# Mutating a minibinder against ScpB

The target is SMC-Scp complex subunit ScpB from Bacillales, possibly a single domain: SSMSQAALETPAIIAYQQPITRTEIEDIRGVKSDRPVQTLLARSLIEETGRKDSVGRPILFGTSKDFLTYFGLTSLEELPPLPESDDSDDDSNEADLFFERFSDEIDKNLND

The starting 80-residue minibinder is: MSREERRRRILEELTEEAARIARSGRPPTPEELERLRRRVEALGDPDEALREVMARLREYEMTKGELLAVPFLLSMAARA

Predicted structure:
């Protein structure tokens, strides 16, 4: 079906990182993301929310009103928080940094 | 088997399947969502289950995008 081109990864990235550009999605995925972004747009699951104030003024994307219903979610605020990695995302092994922050947050919340 | 051992096994199975689905590049099937939902329900608190899953994923070799897909997937399963 057409949903296979969107994959689970691209809508998840947009849900967590919006507003986000296609290039930023590609950086997270490690592969070109034209097709999954176009598929989500064509199905009205994401929308253009503005343009980033940077070179080229690339389009910013965000989730649409129909996104929650399509993915069976009640609210994006119910997704678990993720650590922000703006300052450290240039380091190698961002997955390890993500895990370390996430694990620390869990331990702090479950502490004794 | 003890309740703690049963819980640990369910958590391991949930983590492995969620990682597999996240790595597949495909949307989950209804049967996959049902299996995920059953395991989350068996663990009790879906927020706690997710936190424990993410902690276990430290042992997996996954991209940042794949890691983001897991909490998204489990939220879909818990709420479907």
């Amino acid at each position: 079906s057409s949903m296979s081109q969107a994959a689970l990864e691209t809508p998840a990235i947009i849900a967590y990182q919006q507003p986000i550009t296609r290039t930023e999605i590609e950086d997270i995925r490690g592969v070109k993301s034209d097709r999954p972004v176009q598929t989500l747009l064509a199905r009205s699951l994401i929308e253009e929310t503005g343009r980033k104030d940077s070179v080229g003024r690339p389009i910013l994307f965000g989730t649409s009103k129909d996104f929650l219903t399509y993915f069976g979610l009640t609210s994006l605020e119910e997704l678990p928080p993720l650590p922000e990695s703006d300052d450290s995302d240039d380091d190698s092994n961002e997955a390890d940094l993500f895990f370390e922050r996430f694990s620390d947050e869990i331990d702090k919340n479950l502490n004794d | 088997m003890s309740r703690e051992e049963r819980r640990r096994r369910i958590l391991e199975e949930l983590t492995e399947e969620a990682a597999r689905i996240a790595r597949s590049g495909r949307p989950p099937t209804p049967e996959e969502l049902e299996r995920l939902r059953r395991r989350v329900e068996a663990l009790g608190d879906p927020d706690e289950a997710l936190r424990e899953v993410m902690a276990r994923l430290r042992e997996y070799e996954m991209t940042k995008g794949e890691l983001l897909a897991v909490p998204f997937l489990l939220s879909m399963a818990a709420r479907a």

The site is largely hydrophobic, including the target's helical Leu8, Ala12, Ile13, Tyr16, Phe67 and Phe71 and its loop residues Leu73, Leu79, Pro80 and Leu82. The binder meets it mainly through helix 4. All structures and outcomes here are computed, not measured.

Each step mutates the baseline, the best binder so far, and only predicted improvements carry forward.

## 1. Alanine 69 to leucine, proline 71 to phenylalanine

In helix 4, Ala69 touches target Leu8, and Pro71 rests against target Tyr16 and Pro80. For this variant, predicted binding strength shrinks sharply. No reliable binding arrangement emerges, perhaps because the larger side chains lack room.

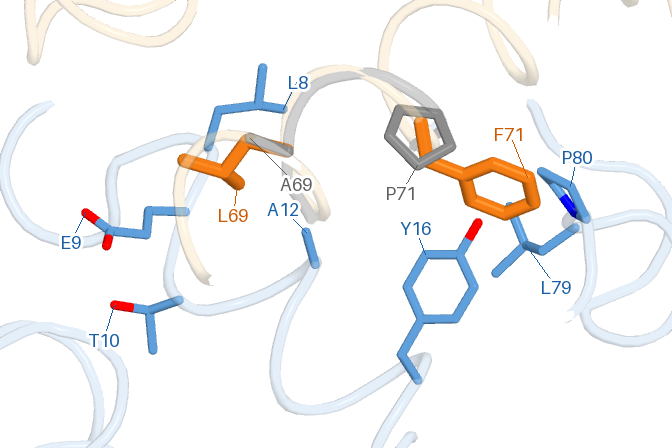
Alanine 69 to leucine and proline 71 to phenylalanine on the earlier pose, with old side chains gray, new ones orange, and target residues including Leu8, Tyr16 and Pro80 blue. The close-ups each come from a single predicted structure, whose polar contacts are dashed; the text follows the consensus of the predictions, so the two can differ.

## 2. Glycine 65 to arginine, alanine 80 to histidine

Gly65 in helix 4 grazes target Glu9, Ile13 and Ile28; terminal Ala80 has no lasting contact. With these mutations, the target is expected to find the binder a much looser partner. Its placement becomes uncertain; arginine may crowd a close approach.

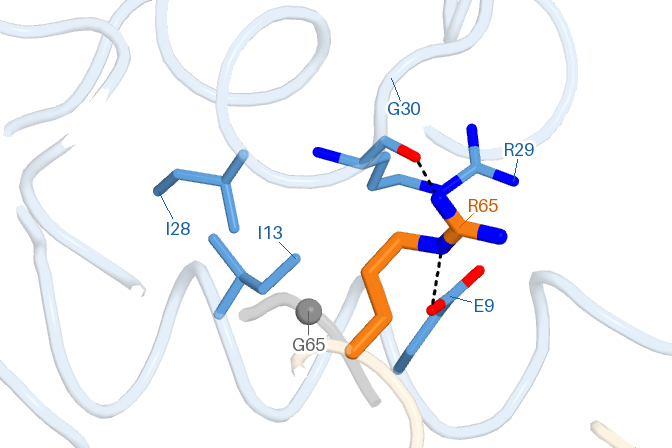
Glycine 65 to arginine, with target Glu9, Ile13 and Ile28.

## 3. Glutamate 48 to proline, leucine 68 to tyrosine

Glu48 in helix 3 has no regular target partner; Leu68 in helix 4 meets target Ile13, Tyr16 and Leu82. The prediction is a far better binder than the baseline, so both mutations stay.

Tyr68 keeps those contacts, adds target Ala12 and Ile28, and hydrogen-bonds to target Gln17, while Pro48 remains unengaged. A broad ring with a polar tip plausibly suits this mixed surface, though neither mutation is tested alone.

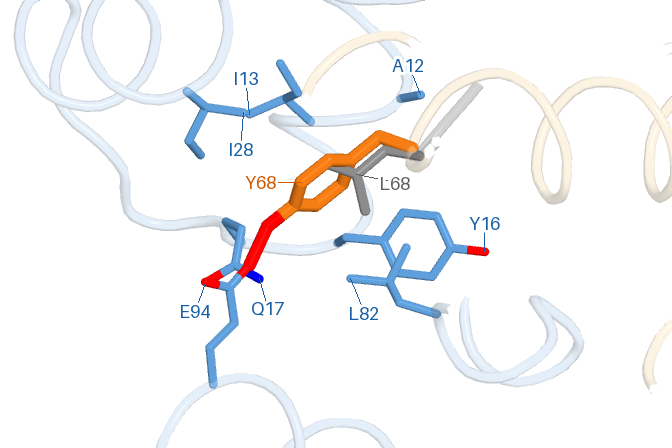
Leucine 68 to tyrosine on the new pose, with target Ile13, Tyr16 and Gln17.

## 4. Leucine 50 to isoleucine, arginine 79 to asparagine

Leu50 in helix 3 brushes target Pro80; Arg79, ending helix 4, forms a salt bridge with target Glu78. Under these mutations, the modelled interface becomes stronger, and both are kept.

Ile50 settles against Pro80, while Asn79 only skims target Gly72, Leu73, Thr74 and Glu78. Closer hydrophobic packing may outweigh the lost salt bridge.

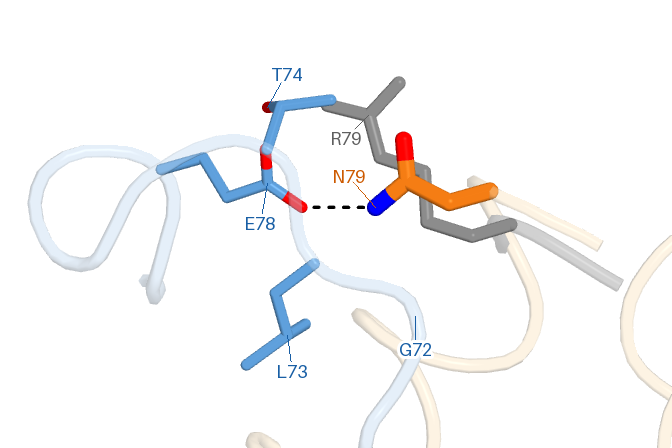
Arginine 79 to asparagine, with target Thr74 and Glu78.

## 5. Proline 71 to tyrosine, methionine 76 to tryptophan

Pro71 contacts target Tyr16 and Pro80; Met76, further along helix 4, contacts target Leu8 and Phe71. I'd call this pair a heavy loser for predicted binding. No dependable complex appears, suggesting that one or both rings are too bulky.

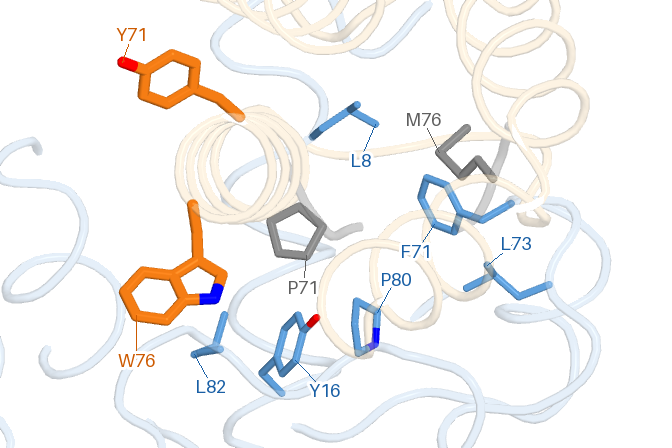
Proline 71 to tyrosine and methionine 76 to tryptophan on the earlier pose, with target Tyr16 and Phe71.

## 6. Glutamate 66 to phenylalanine, tyrosine 68 to phenylalanine

Glu66 in helix 4 lies near the target's similarly charged Glu9; Tyr68 hydrogen-bonds to target Gln17. Against the target, these mutations make for a far worse predicted binder. Its position is unresolved. Losing tyrosine's hydroxyl could matter, as could the new ring at 66.

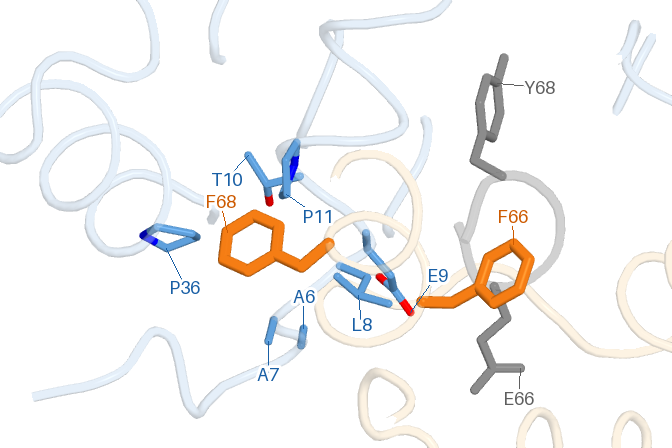
Glutamate 66 and tyrosine 68 to phenylalanine on the earlier pose, with target Leu8 and Glu9.

## 7. Lysine 64 to arginine, glycine 65 to asparagine

Lys64 in helix 4 touches target Ile28 and hydrogen-bonds to the backbone of target Asp91; Gly65 makes only glancing contact. Computed binding strength falls steeply, leaving no trustworthy arrangement. As in step 2, position 65 may lack space for a side chain.

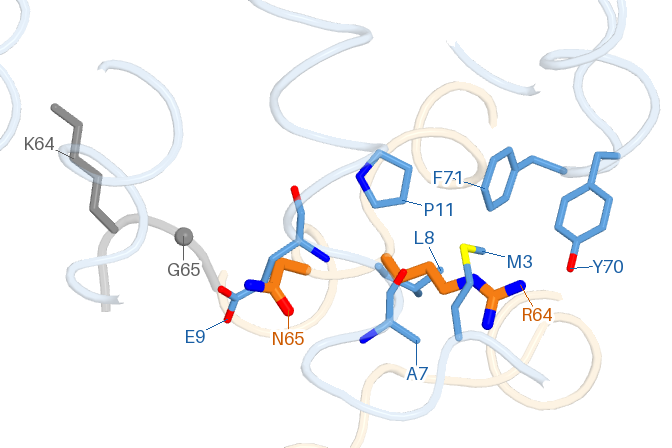
Lysine 64 to arginine and glycine 65 to asparagine on the earlier pose, with target Leu8 and Glu9.

## 8. Tyrosine 68 to glutamate, proline 71 to serine

Both residues lean on target Tyr16, and Tyr68 also covers target Ile13, Ile28 and Leu82. The target is predicted to find this variant a far looser partner. It does not dock convincingly, plausibly because a charge replaces a ring among hydrophobic neighbours.

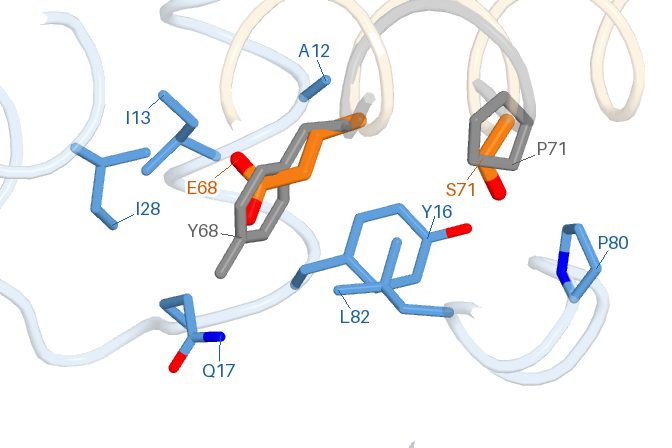
Tyrosine 68 to glutamate and proline 71 to serine on the earlier pose, with target Ile13, Tyr16 and Pro80.

## 9. Proline 28 to phenylalanine, glutamate 66 to histidine

Pro28 reaches target Leu8 from a loop; Glu66 neighbours target Glu9. The expected result is a much poorer binder than the baseline, with no clear placement. Losing proline's rigidity might cost more than relieving charge repulsion gains.

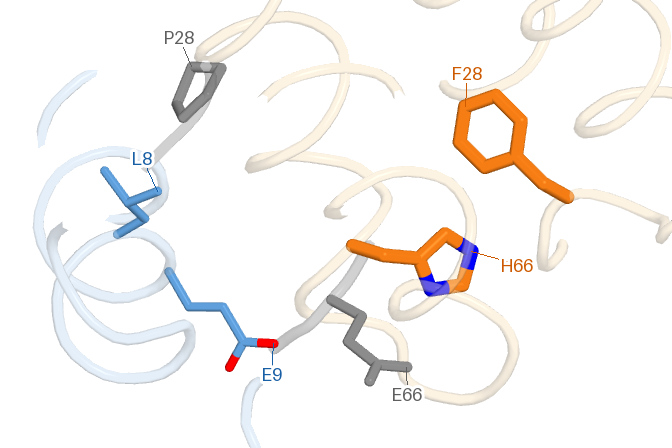
Proline 28 to phenylalanine and glutamate 66 to histidine, with target Leu8 and Glu9.

## 10. Glutamate 66 to serine, serine 75 to asparagine

Glu66 sits by target Glu9; Ser75 in helix 4 skims target Leu73, Glu78, Leu79 and Pro80. Under these mutations, the modelled interface becomes much weaker. Its geometry is uncertain, but asparagine may fit poorly beside the target's leucines.

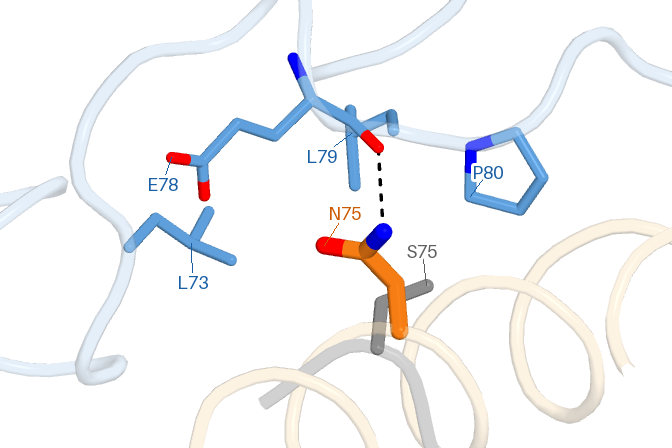
Serine 75 to asparagine, with target Leu73, Glu78 and Leu79.

## 11. Leucine 67 to alanine, phenylalanine 72 to valine

In helix 4, Leu67 grazes target Leu82, while Phe72 nestles among target residues including Leu8, Ala12, Phe67, Phe71 and Leu73. I'd call this pair a loser for predicted binding.

The binder shifts: Val72 reaches only target Ala12, Tyr16 and Leu79, and Ala67 meets target Phe99 and Phe102. Valine probably underfills the ring's pocket.

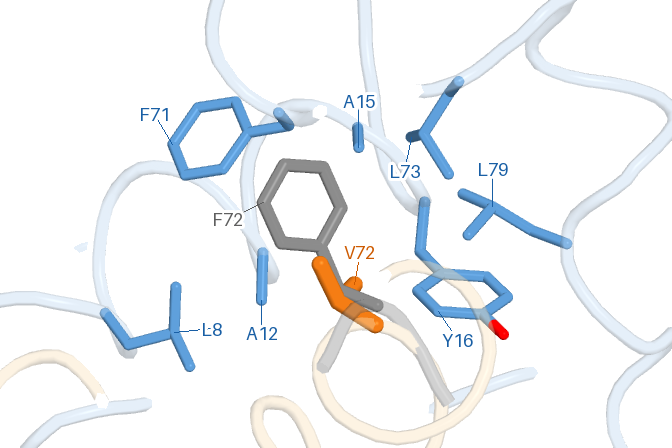
Phenylalanine 72 to valine, with target Leu8, Ala12 and Phe71.

## 12. Phenylalanine 72 to histidine, leucine 73 to glutamate

Phe72 occupies that hydrophobic pocket, and the binder's adjacent Leu73 touches target Leu8. These mutations make for a far worse binder in the model. No credible complex results, consistent with the cost of burying polar groups against hydrophobic ones.

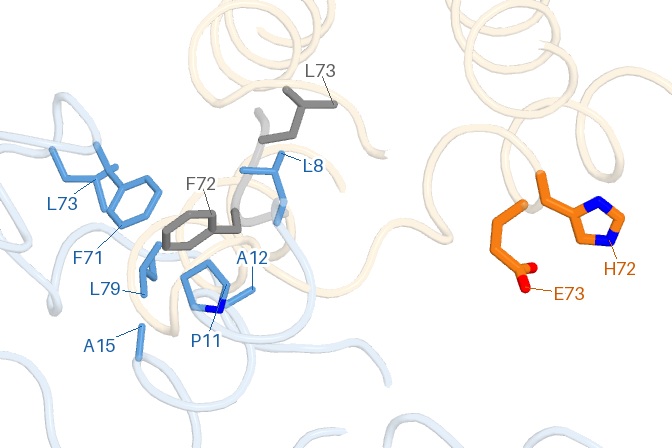
Phenylalanine 72 to histidine and leucine 73 to glutamate on the earlier pose, with target Leu8 and Phe71.

## 13. Methionine 54 to leucine, serine 75 to alanine

Met54 in helix 3 rests on target Pro83; Ser75 lightly touches target Leu73 and Glu78 through Pro80. For this variant, predicted binding strength shrinks greatly.

The binder moves, Leu54 loses steady contact, and Ala75 remains marginal. Branched leucine may lack methionine's reach.

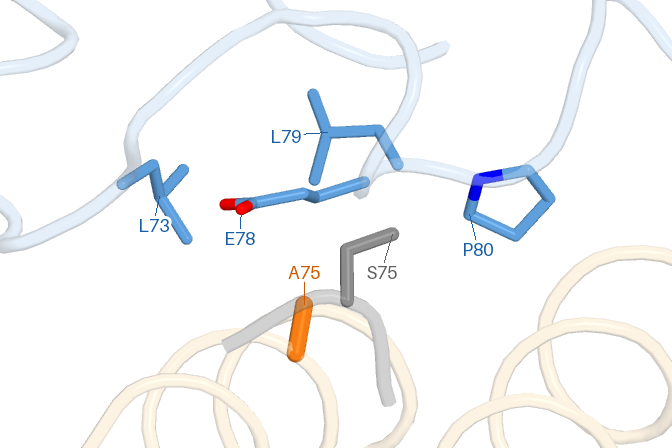
Serine 75 to alanine, with target Leu73, Leu79 and Pro80.

## 14. Glutamate 34 to arginine, proline 71 to glycine

Glu34 in helix 2 makes no consistent target contact; Pro71 presses on target Tyr16 and Pro80. With these mutations, the target is expected to find the binder a tighter partner, and both join the baseline.

Arg34 stays unengaged and Gly71 hardly touches the target. Binder Lys64 loses its packing on target Ile28, but binder Arg51, Met54 and Arg58 gain target Pro81, Pro80 and Pro83, respectively. Removing proline may let helix 3 meet this loop more closely, although the charge reversal could also help against an acidic target.

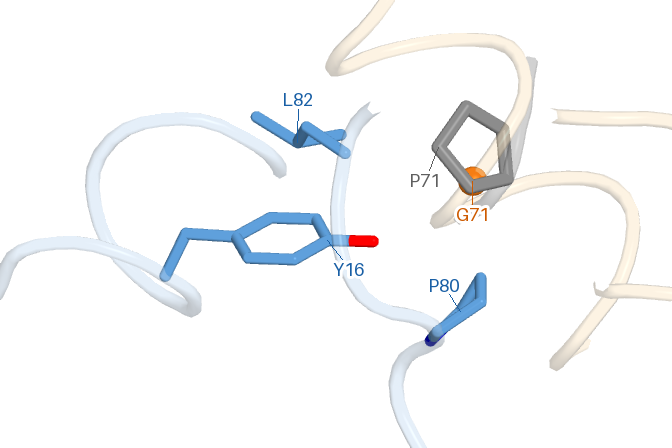
Proline 71 to glycine, with target Tyr16, Pro80 and Leu82.

## 15. Alanine 69 to tyrosine, leucine 73 to tyrosine

Both residues contact target Leu8, and Ala69 also meets target Glu9. The prediction is a much poorer binder than the baseline, without a settled position. As in step 1, extra bulk here may hold the helix away.

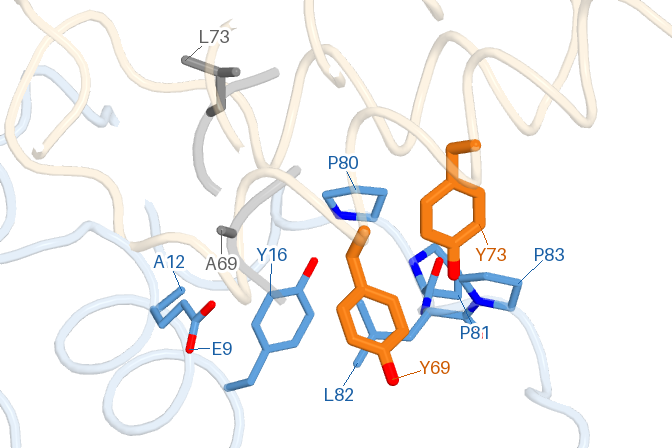
Alanine 69 and leucine 73 to tyrosine on the earlier pose, with target Glu9, Ala12 and Tyr16.

## 16. Lysine 64 to methionine, glycine 71 to tyrosine

Lys64 now just brushes target Ile28 and Ser85; Gly71 skirts target Tyr16, Leu79 and Pro80. Under these mutations, the computed interface becomes far weaker, and its contacts are unreliable. Steps 1 and 5 also put an aromatic ring at 71, suggesting crowding.

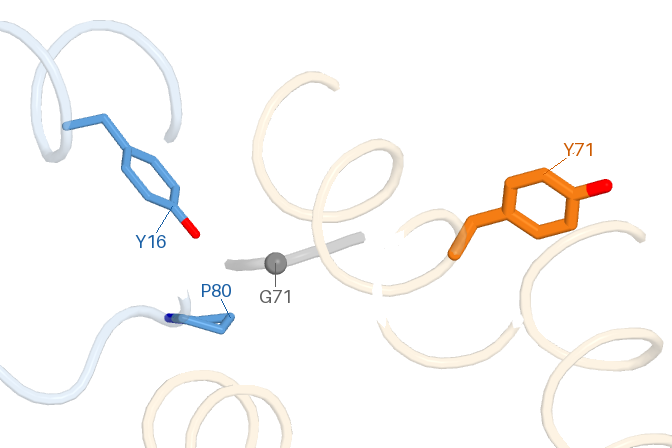
Glycine 71 to tyrosine on the earlier pose, with target Tyr16 and Pro80.

## 17. Methionine 54 to alanine, glutamate 66 to aspartate

Met54 spans target Pro80, Leu82 and Pro83; Glu66 remains near target Glu9. I'd call this pair a major loser for predicted binding. The binder cannot be placed reliably. Alanine probably falls short of the loop, echoing step 13, though aspartate may contribute.

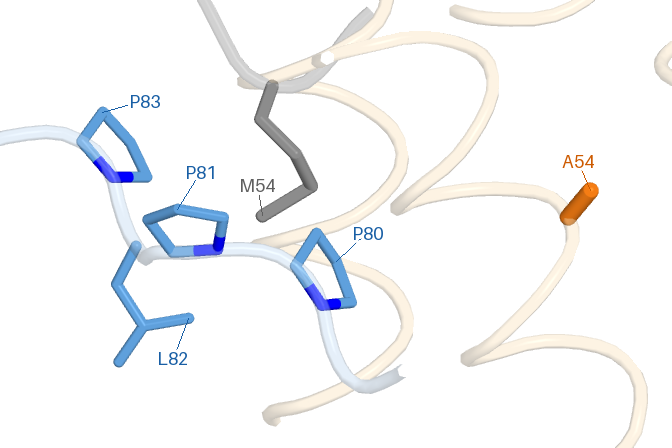
Methionine 54 to alanine on the earlier pose, with target Pro80, Leu82 and Pro83.

## 18. Phenylalanine 72 to tyrosine, leucine 73 to isoleucine

Phe72 fills the pocket by target Phe67 and Phe71; binder Leu73 touches target Leu8. These mutations make for a far worse predicted binder.

Tyr72 keeps most contacts but loses target Ala15, and Ile73 still meets Leu8. Binder Pro28 and Met76 lose Leu8, and binder Asn79 loses a hydrogen bond to target Thr74. A buried hydroxyl or altered branching may disturb the fit, though these modest changes do not fully explain the drop.

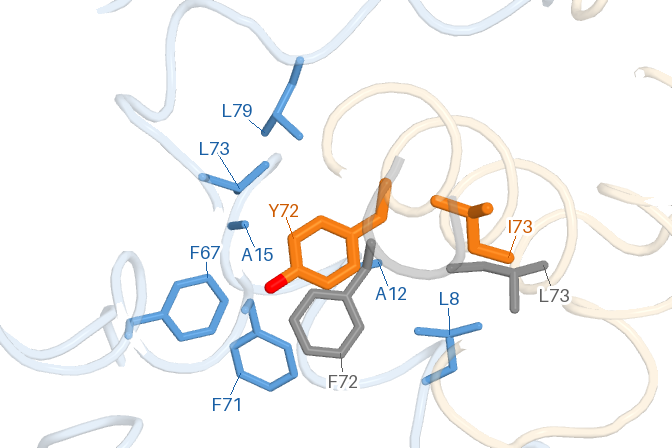
Phenylalanine 72 to tyrosine and leucine 73 to isoleucine, with target Leu8, Ala15 and Phe67.

## The final design and what ScpB wants

The best design, from step 14, is predicted to bind far better than the start: MSREERRRRILEELTEEAARIARSGRPPTPEELRRLRRRVEALGDPDPAIREVMARLREYEMTKGELYAVGFLLSMAANA

It carries glutamate 34 to arginine, glutamate 48 to proline, leucine 50 to isoleucine, leucine 68 to tyrosine, proline 71 to glycine and arginine 79 to asparagine.

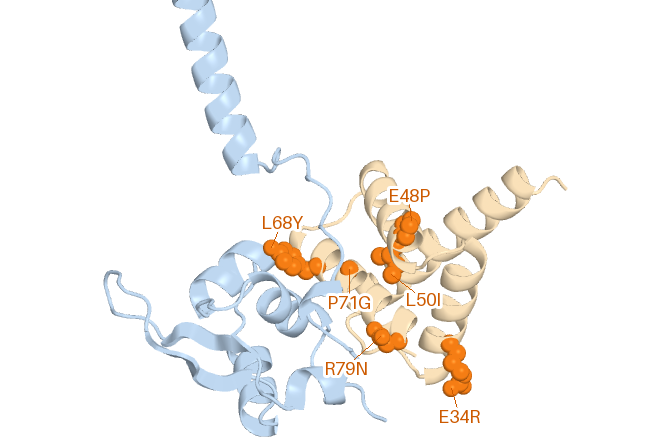
The final complex, with the target pale blue, the binder pale orange and mutated side chains as orange spheres.

Because the mutations come in pairs, individual preferences are inferences. On binder helix 4, the predictions favor Phe72 in the hydrophobic pocket and Tyr68 reaching target Gln17. Nonpolar binder residues Pro28, Ala69, Leu73 and Met76 surround target Leu8, and polar Asn79 hydrogen-bonds to target Thr74 and Glu78. On helix 3, they favor hydrophobic Ile50 and long, flexible Met54 against the target's proline-rich loop.

They also favor keeping binder positions 65, 69 and 71 small, and avoiding charge at 68 or 73, smaller or more polar residues at 72, and shorter ones at 54. Even binder Glu66, despite the like charge nearby, is not an easy repair: every variant replacing it is predicted to bind far worse.